# Mutating a minibinder against a Clostridium DUF4397 protein

The target is a DUF4397 domain-containing protein from Clostridium: MYFRNNSDNLNNKSNILTFVRLLHASPDAPPVDVYVNNLPLIKDFHYKEFTNYVKLLPGKYNIKIVKSNNPSETLYDTILDIPENKIFTIAAIGKFPNDFELYPIIESYTGPVNDNEVKIRIVNLIPESPNLDVSLNDNEITFNDLMYKEVENYKEIPPKKYSFDIKFQNTDITMLYIPNALLKPTKFYTLYLVGILGTKPGVEGLIPLDGITYLNHYSDM

The starting binder has 66 residues: MRLRPFADVDLGQEEVEEVLKKLAEALERLKDEPGVVVENRGRRFLLANIRGRVYAFEIVDDDEDD

Folding the sequences together gives this model.
């Protein structure tokens, strides 16, 4: 057997792993089971749920999504090409069944790493959403022109309680108000806007702690 | 008469844009009026300031037809 002539030691190999969690953000899709390379790794996965992060070697993965309690009914079948050394939330999004898709959202940051700031971003996953603007604490901090599926860099903000006023773009009219969210120093958060405008389930925000907060330290070389 | 939050109103994307344009144009009147009503395609919408934030609603008749 021929070895490649590279300096493969244990520290170098740990840098190739990618971390992935799933988010079910397809608001009218049923609960699903998720198969990865024909193994049933996630069962009974409901709208608004996150899985834990798992470690993956880079490469191609067959992802099959079936309706829970009906494993013969395949809802989505794709190949995901997982790169090395990344952190993802992969969201199931869109109106079911015609616009349902898996959407990778990378968790990366290139700014200052060790300060007393919060890193925050907002991702609009509301299908057919008008564009949105967001005001934190009466315009102390703003996020403008949030289009469906748009993902921007994290913004650094002071650690404190924030109220999020999600508004229809350029109207100053509130769509959703999220009061009193405590954002802690050094943490990375994404506010995911989910739901369907105009019907159930209604619009709401999910503010998970992002794995980039703690997973980057694990891959330290 | 009931008020349905605008986010819960079932409108097509084109009609959402039409209504939002009318409501945005009506924002200045809210300074002098407790609520402003606009009409679009036979439906009525209310713009109101509630505790310093501006919200939009559809004005729907009660279920008198049922």
């Amino acid at each position: 057997m021929y070895f490649r002539n590279n300096s493969d030691n244990l520290n170098n190999k740990s840098n190739i792993l990618t971390f992935v969690r799933l988010l079910h953000a397809s608001p009218d899709a049923p609960p699903v089971d998720v198969y990865v390379n024909n193994l049933p790794l996630i069962k009974d996965f409901h709208y608004k749920e996150f899985t834990n992060y798992v470690k993956l070697l880079p490469g191609k993965y067959n992802i099959k999504i079936v309706k829970s309690n009906n494993p013969s009914e395949t809802l989505y079948d794709t190949i995901l090409d997982i790169p090395e050394n990344k952190i993802f939330t992969i969201a199931a999004i869109g109106k079911f069944p015609n616009d349902f898709e898996l959407y990778p959202i990378i968790e990366s940051y290139t700014g200052p790493v060790n300060d007393n700031e919060v890193k925050i971003r907002i991702v609009n996953l509301i299908p057919e959403s008008p564009n949105l603007d967001v005001s934190l604490n009466d315009n102390e901090i703003t996020f403008n022109d949030l289009m469906y599926k748009e993902v921007e860099n994290y913004k650094e903000i002071p650690p404190k309680k924030y109220s999020f006023d999600i508004k229809f773009q350029n109207t100053d009219i509130t769509m959703l108000y999220i009061p009193n969210a405590l954002l802690k120093p050094t943490k990375f958060y994404t506010l995911y806007l989910v739901g369907i405008l105009g019907t159930k389930p209604g619009v709401e925000g999910l503010i998970p702690l992002d794995g980039i907060t703690y997973l980057n330290h694990y891959s330290d070389m | 008469m009931r008020l349905r939050p605008f986010a819960d109103v079932d409108l097509g994307q084109e009609e959402v844009e039409e209504v939002l344009k009318k409501l945005a144009e009506a924002l200045e009147r809210l300074k002098d009026e407790p609520g402003v009503v606009v009409e679009n395609r036979g439906r009525r919408f209310l713009l109101a300031n509630i505790r310093g934030r501006v919200y939009a609603f559809e004005i729907v008749d009660d279920d008198e037809d049922d």

The target site combines strand residues D165, F168, M175 and Y177 with loop residues E128, P130, N170 to T174, L197 and G198. Every residue named here with a number above 66 is the target's, and the rest are the binder's.

At the start, a binder loop sets F6 against target F168, while A7 and D10 make backbone hydrogen bonds with G198. In helix 1, L20 meets P130 and F168, L23 meets I173, and A24 and L27 meet T171. Strand 3 adds L47 against I173. In strand 4, R53 lies against D165 and Y177, and V54 pairs its backbone with T174, which Y55 also touches.

All structures and binding outcomes here are computed, not measured. Each trial mutates the incumbent, the best design so far, and is compared with it.

## Trial 1: D8L+L20Y

True or false: D8L+L20Y is predicted to favor binding over the starting design.

False; it is predicted to disfavor binding. Binder D8 only grazes target G198 and T199, whereas L20 rests on P130 and F168. The variant cannot be placed reliably. Tyrosine may be too bulky for the leucine's space, but the two mutations' effects cannot be separated.

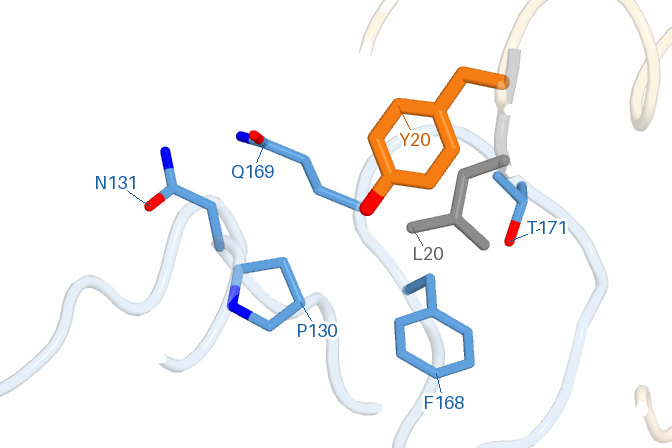
L20Y near target P130, F168 and T171, with the old side chain gray, the new one orange and target residues blue. These views use one predicted model apiece and draw its polar contacts as dashes; some don't hold up in repeat predictions, and the text doesn't count them.

## Trial 2: A7V+L27I

Is predicted binding preserved, improved or reduced following A7V+L27I?

Greatly improved, and both mutations are carried forward. In the binder loop, V7 keeps alanine's backbone hydrogen bond with target G198 and adds contact with M175 and L197. In the helix, position 27 moves from target T171 to D172. Valine covering more nonpolar surface is a plausible explanation, although isoleucine may contribute too.

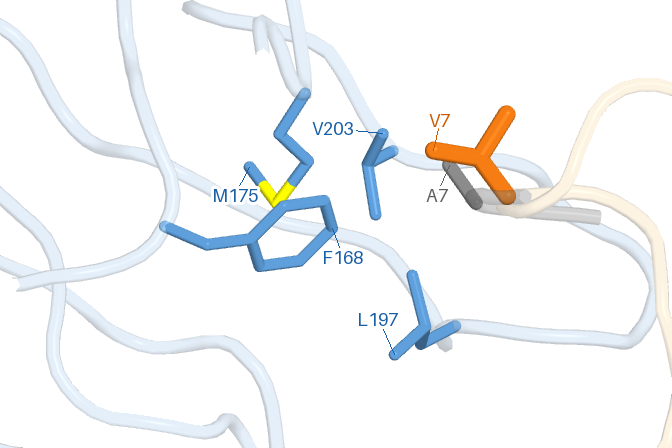
A7V among target F168, M175, L197 and V203.

## Trial 3: E17V

Does E17V give a better, worse or equivalent predicted binder?

A far worse one. E17, in helix 1, only brushes target P130, and the valine variant has no dependable placement, so the contacts do not explain the loss. Replacing a charged residue with a nonpolar one may disturb the binder's own helix or surface.

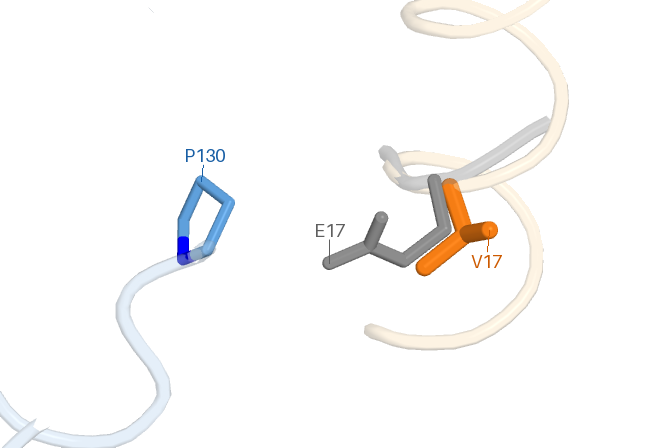
E17V laid onto the earlier design's pose, beside target P130.

## Trial 4: F6Y+Y55I+A56P

In the model, does F6Y+Y55I+A56P tighten or loosen the complex?

It loosens the complex greatly. In the incumbent, F6 meets target F168, Y55 meets T174 and A56 skims I173; the new residues' positions are uncertain. Proline lacks a backbone amide hydrogen and could disrupt strand 4, though adding a hydroxyl at 6 or removing the ring at 55 could also matter.

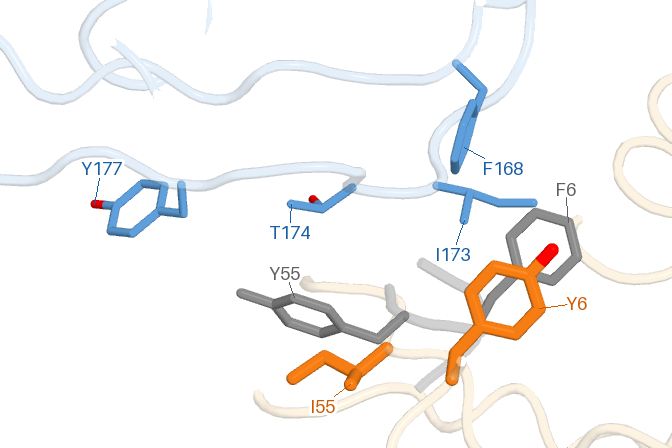
Y55I and F6Y laid onto the earlier design's pose, with target F168, I173, T174 and Y177.

## Trial 5: V54N

What does V54N do to predicted binding?

It strengthens binding, and N54 joins the incumbent. Valine at this strand 4 position leans on target I173 and pairs its backbone with T174. Asparagine keeps the pairing and hydrogen bonds to both the side chain and the backbone of D172. Its amide can satisfy polar groups as valine cannot, which probably explains the gain from this single mutation.

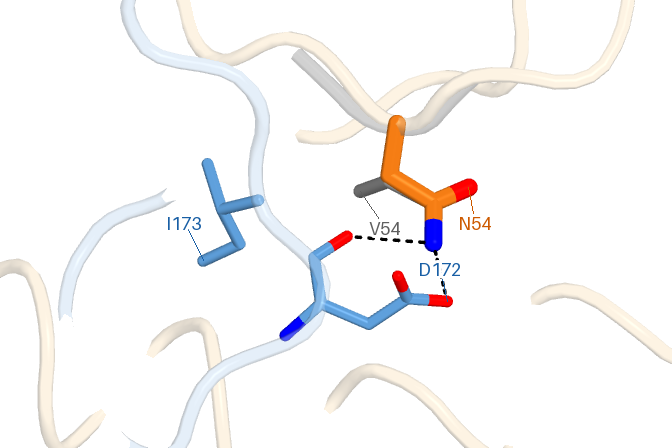
V54N beside target D172 and I173.

## Trial 6: I27T+R53K+N54Q

True or false: relative to the incumbent, I27T+R53K+N54Q is expected to favor binding.

False; weaker binding is expected. K53 keeps arginine's contact with target Y177 and adds salt bridges to D138 and D165, while binder L20 regains a contact with P130 lost in trial 5. However, T27 gives up isoleucine's contact with D172, and the longer Q54 touches D172 without asparagine's hydrogen bonds. These losses appear to outweigh the new charge pairs.

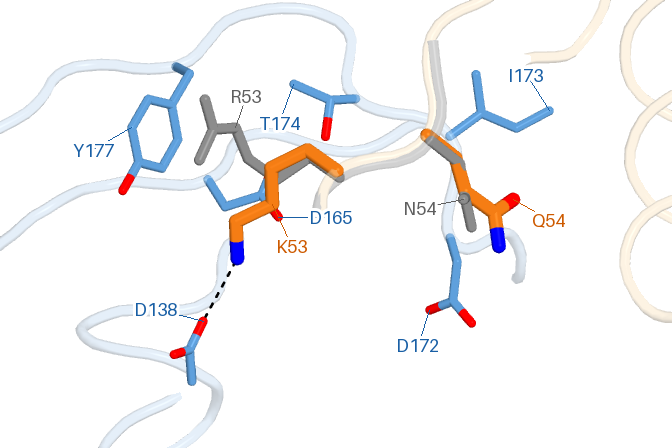
R53K and N54Q with target D138, D165, D172 and Y177.

## Trial 7: F6H+D8I

Following F6H+D8I, is modelled binding preserved, improved or reduced?

Greatly reduced. The binder shifts: H6 leaves target F168 for M175, L197 and G198, while I8 reaches P130, F168 and L197, where D8 only grazes G198. Binder V7 loses M175, L197 and its backbone bond to G198. The loop seems to slip out of register, with new contacts that poorly replace the old.

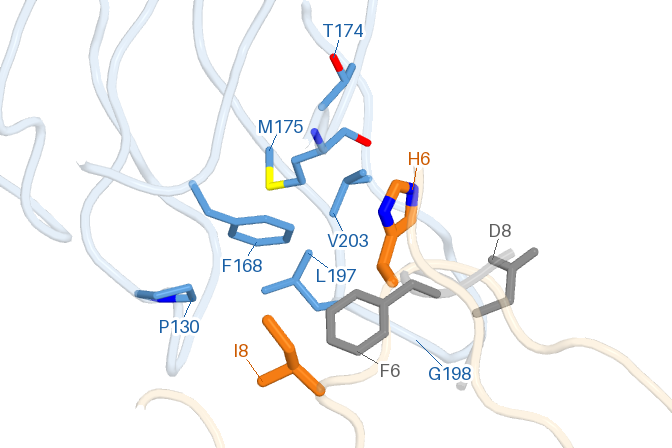
F6H and D8I with target P130, F168, M175, L197 and G198.

## Trial 8: D8N+N54L

Is D8N+N54L predicted to make a better binder, a worse one or an equivalent?

A much worse binder, with no trustworthy bound arrangement. Binder D8 has only a glancing contact with target G198 to lose. Leucine at 54 cannot make asparagine's side-chain hydrogen bonds to D172, making it the likelier, though unproven, cause.

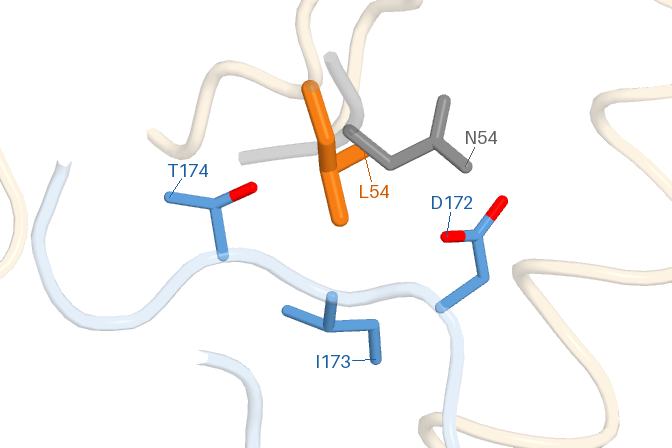
N54L laid onto the earlier design's pose, near target D172, I173 and T174.

## Trial 9: Q13M

Does Q13M tighten or loosen the modelled complex?

Neither; it is about as tight, and the incumbent stays. In helix 1, Q13 touches target E128 and hydrogen bonds to its backbone. Methionine gives up that bond but lies along E128, S129 and P130, apparently an even exchange.

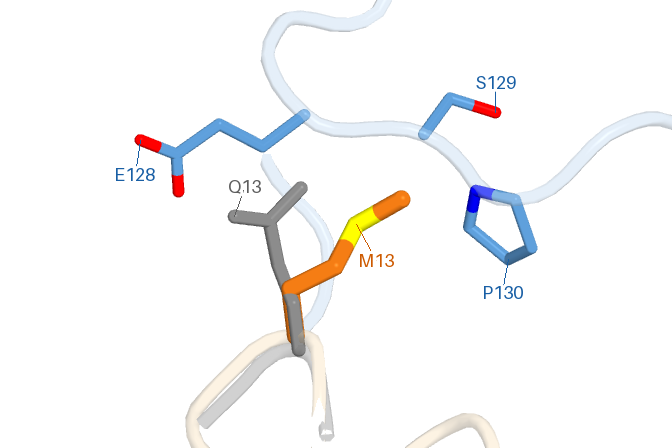
Q13M alongside target E128, S129 and P130.

## Trial 10: Q13V+V16M+L23I

What does Q13V+V16M+L23I do to computed binding?

It strengthens binding, and all three helix mutations enter the incumbent. V13 touches target E128 without glutamine's hydrogen bond. M16 only skims P130 and L197, where valine rests on L197. I23 keeps leucine's contact with I173 and adds T171.

Elsewhere, binder V7 gains F168, D10 gains G198 and L20 gains P130, while I27 loses D172, L47 loses I173 and N54 loses its bond to the D172 backbone. The helix and loop may sit better overall, but no one mutation can be credited.

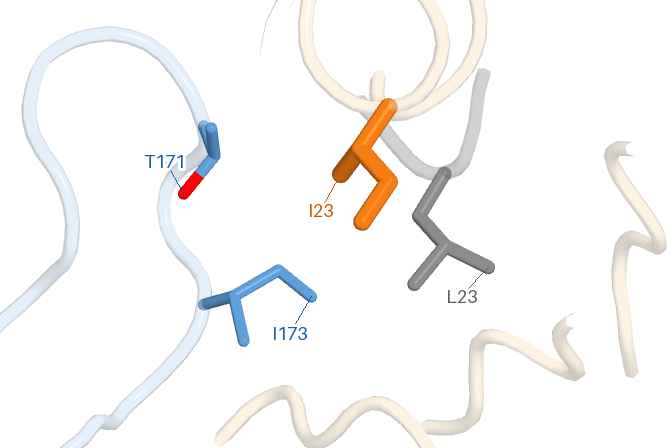
L23I beside target T171 and I173.

## Trial 11: F6N+V7Y+L20V

True or false: in the model, F6N+V7Y+L20V favors binding over the incumbent.

False; it strongly disfavors modelled binding. Binder F6, V7 and L20 all converge on target F168, and the variant's contacts cannot be assigned. Making the first polar, the second much larger and the third shorter probably dismantles this hydrophobic cluster.

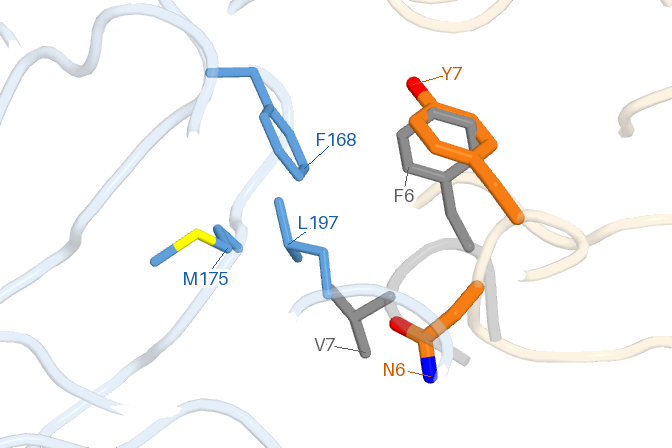
V7Y and F6N laid onto the earlier design's pose, with target F168, M175 and L197.

## Trial 12: L20Q+A56E

Is binding expected to be preserved, improved or reduced following L20Q+A56E?

Sharply reduced. Binder L20 covers target P130, F168 and T171, and A56 now sits against I173. No convincing complex emerges for the variant, perhaps because an amide and a carboxylate are costly to bury against largely nonpolar partners.

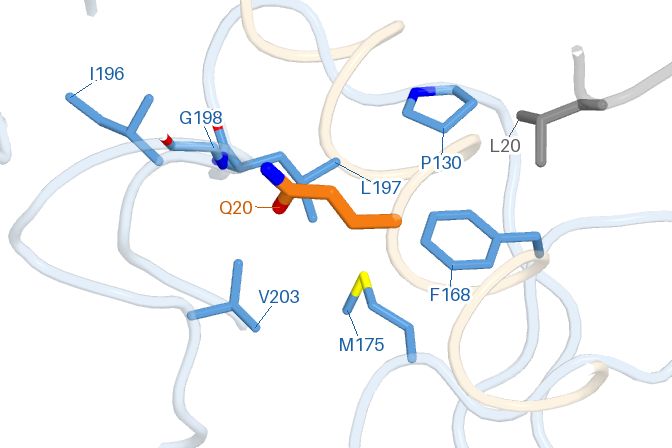
L20Q laid onto the earlier design's pose, with target P130, F168, M175 and L197.

## Trial 13: D10F

How does D10F fare in the prediction: better binder, worse binder or equivalent?

A far worse binder. Loop residue D10 lies against target G198, while the phenylalanine variant finds no clear position. The ring may not fit so near the target backbone, or aspartate may help shape the binder loop.

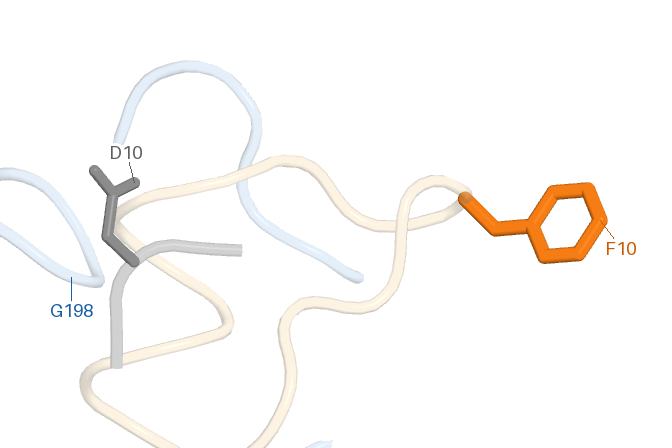
D10F laid onto the earlier design's pose, next to target G198.

## Trial 14: D10L+L20A+I27P

Does D10L+L20A+I27P tighten or loosen the computed complex?

It loosens the complex greatly, leaving its geometry uncertain. In the incumbent, D10 meets target G198, L20 meets P130, F168 and T171, and I27 meets T171 and I173. Any of the mutations could hurt: leucine removes a loop charge, alanine leaves less side chain to bury, and proline tends to break helices.

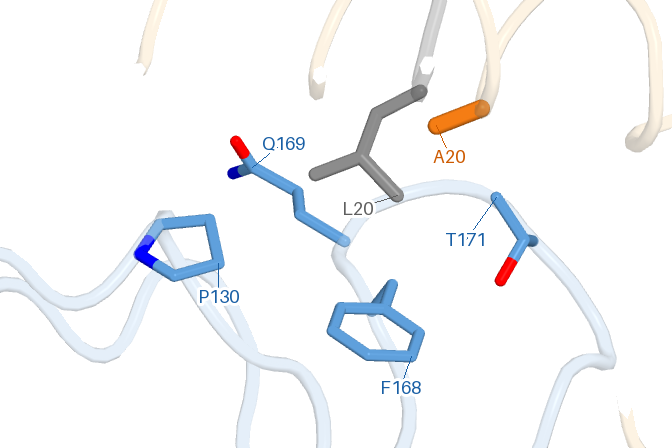
L20A near target P130, F168 and T171.

## Trial 15: D8H

What is D8H predicted to do to binding?

Nothing notable; binding holds about steady, and the incumbent keeps D8. Aspartate and histidine both make only faint contact with target G198, suggesting that the interface does not need a negative charge at this loop position.

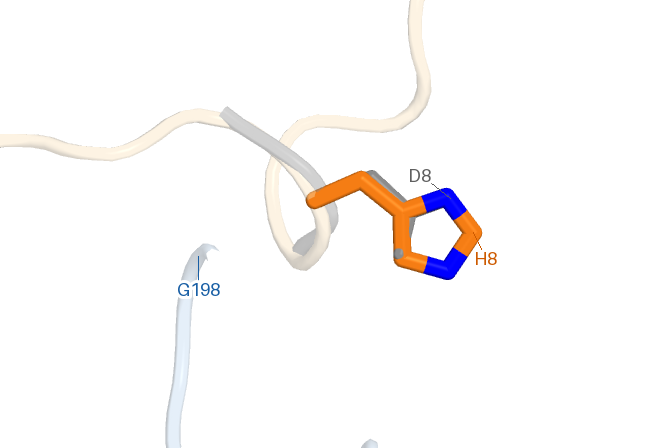
D8H near target G198.

## Trial 16: E17L+I27F+N54V

True or false: relative to the incumbent, E17L+I27F+N54V is predicted to favor binding.

False; predicted binding is far weaker, and the new contacts are unresolved. Valine at 54 cannot keep the hydrogen bond to target D172, and phenylalanine may crowd I27's place against T171 and I173. Binder E17 has no lasting target contact, yet trial 3 suggests that a nonpolar replacement could also be costly.

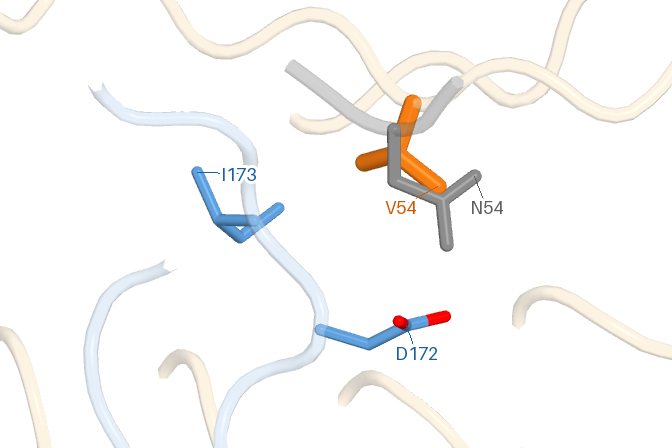
N54V laid onto the earlier design's pose, beside target D172 and I173.

## Trial 17: A24L+N54D+A56K

Is computed binding preserved, improved or reduced following A24L+N54D+A56K?

Greatly reduced, with no reliable placement. Binder N54 hydrogen bonds to target D172, which an aspartate would probably repel. A24 fits against N170 and T171, and A56 against I173, so larger side chains may clash there as well.

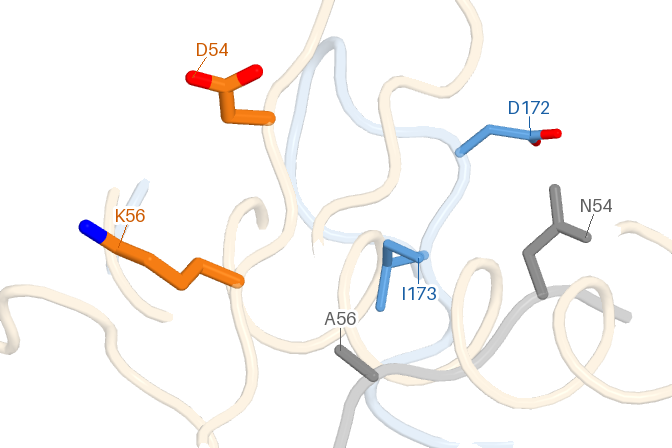
N54D and A56K laid onto the earlier design's pose, with target D172 and I173.

## Trial 18: I23Q

Is the modelled binder better, worse or equivalent with I23Q?

Far worse. In helix 1, I23 nestles against target T171 and I173, whereas glutamine only brushes I173. Binder M16 gains P130 and L197 and I27 gains D172, but V7 loses F168, D10 loses G198 and V13 loses E128. Such distant effects from one mutation suggest that a hydrophobic residue at 23 helps position the whole binder.

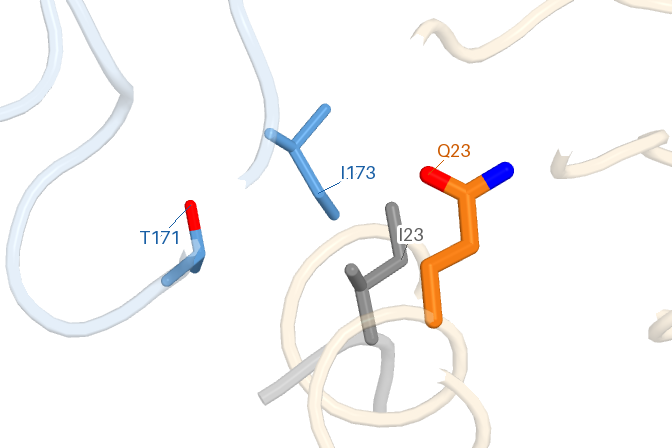
I23Q beside target T171 and I173.

## What does this target want from a binder?

The best design comes from trial 10 and carries A7V+Q13V+V16M+L23I+L27I+V54N. It is predicted to bind far better than the start, with a confidently modelled interface.

Its sequence is: MRLRPFVDVDLGVEEMEEVLKKIAEAIERLKDEPGVVVENRGRRFLLANIRGRNYAFEIVDDDEDD

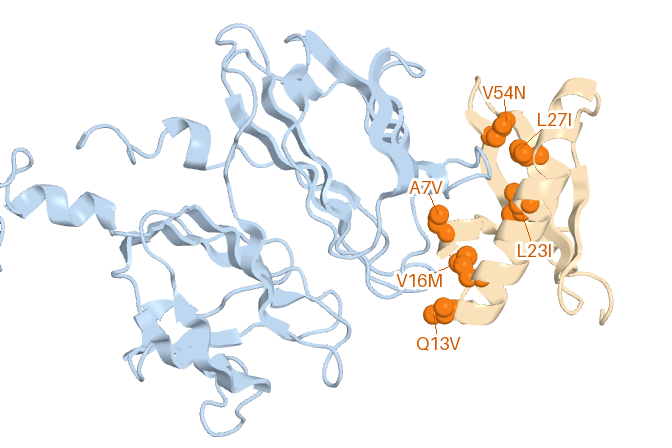
The final complex, with the target pale blue, the binder pale orange and side chains that differ from the start as orange spheres.

The predictions favor hydrophobic cover around target F168, supplied by binder F6, V7 and L20, with V7 also reaching M175 and L197 and bonding through its backbone to G198. They favor aliphatic side chains at 23 and 27 against target T171 and I173, with alanines at 24 and 56. Of these positions, only 23 is tested alone, so the other preferences are less certain.

In strand 4, the predictions favor asparagine at 54, a short, neutral amide that hydrogen bonds to target D172 while its backbone pairs with T174. Binder R53 and Y55 flank it, against Y177 and T174.

Binder position 8 tolerates histidine, and 13 accepts glutamine, methionine or valine. Single mutations argue against glutamine at 23, phenylalanine at 10 and valine at 17, even though 17 hardly meets the target. More tentatively, the predictions favor keeping proline out of the helix and strand, negative charge away from D172, and polar or oversized side chains out of the cluster around F168.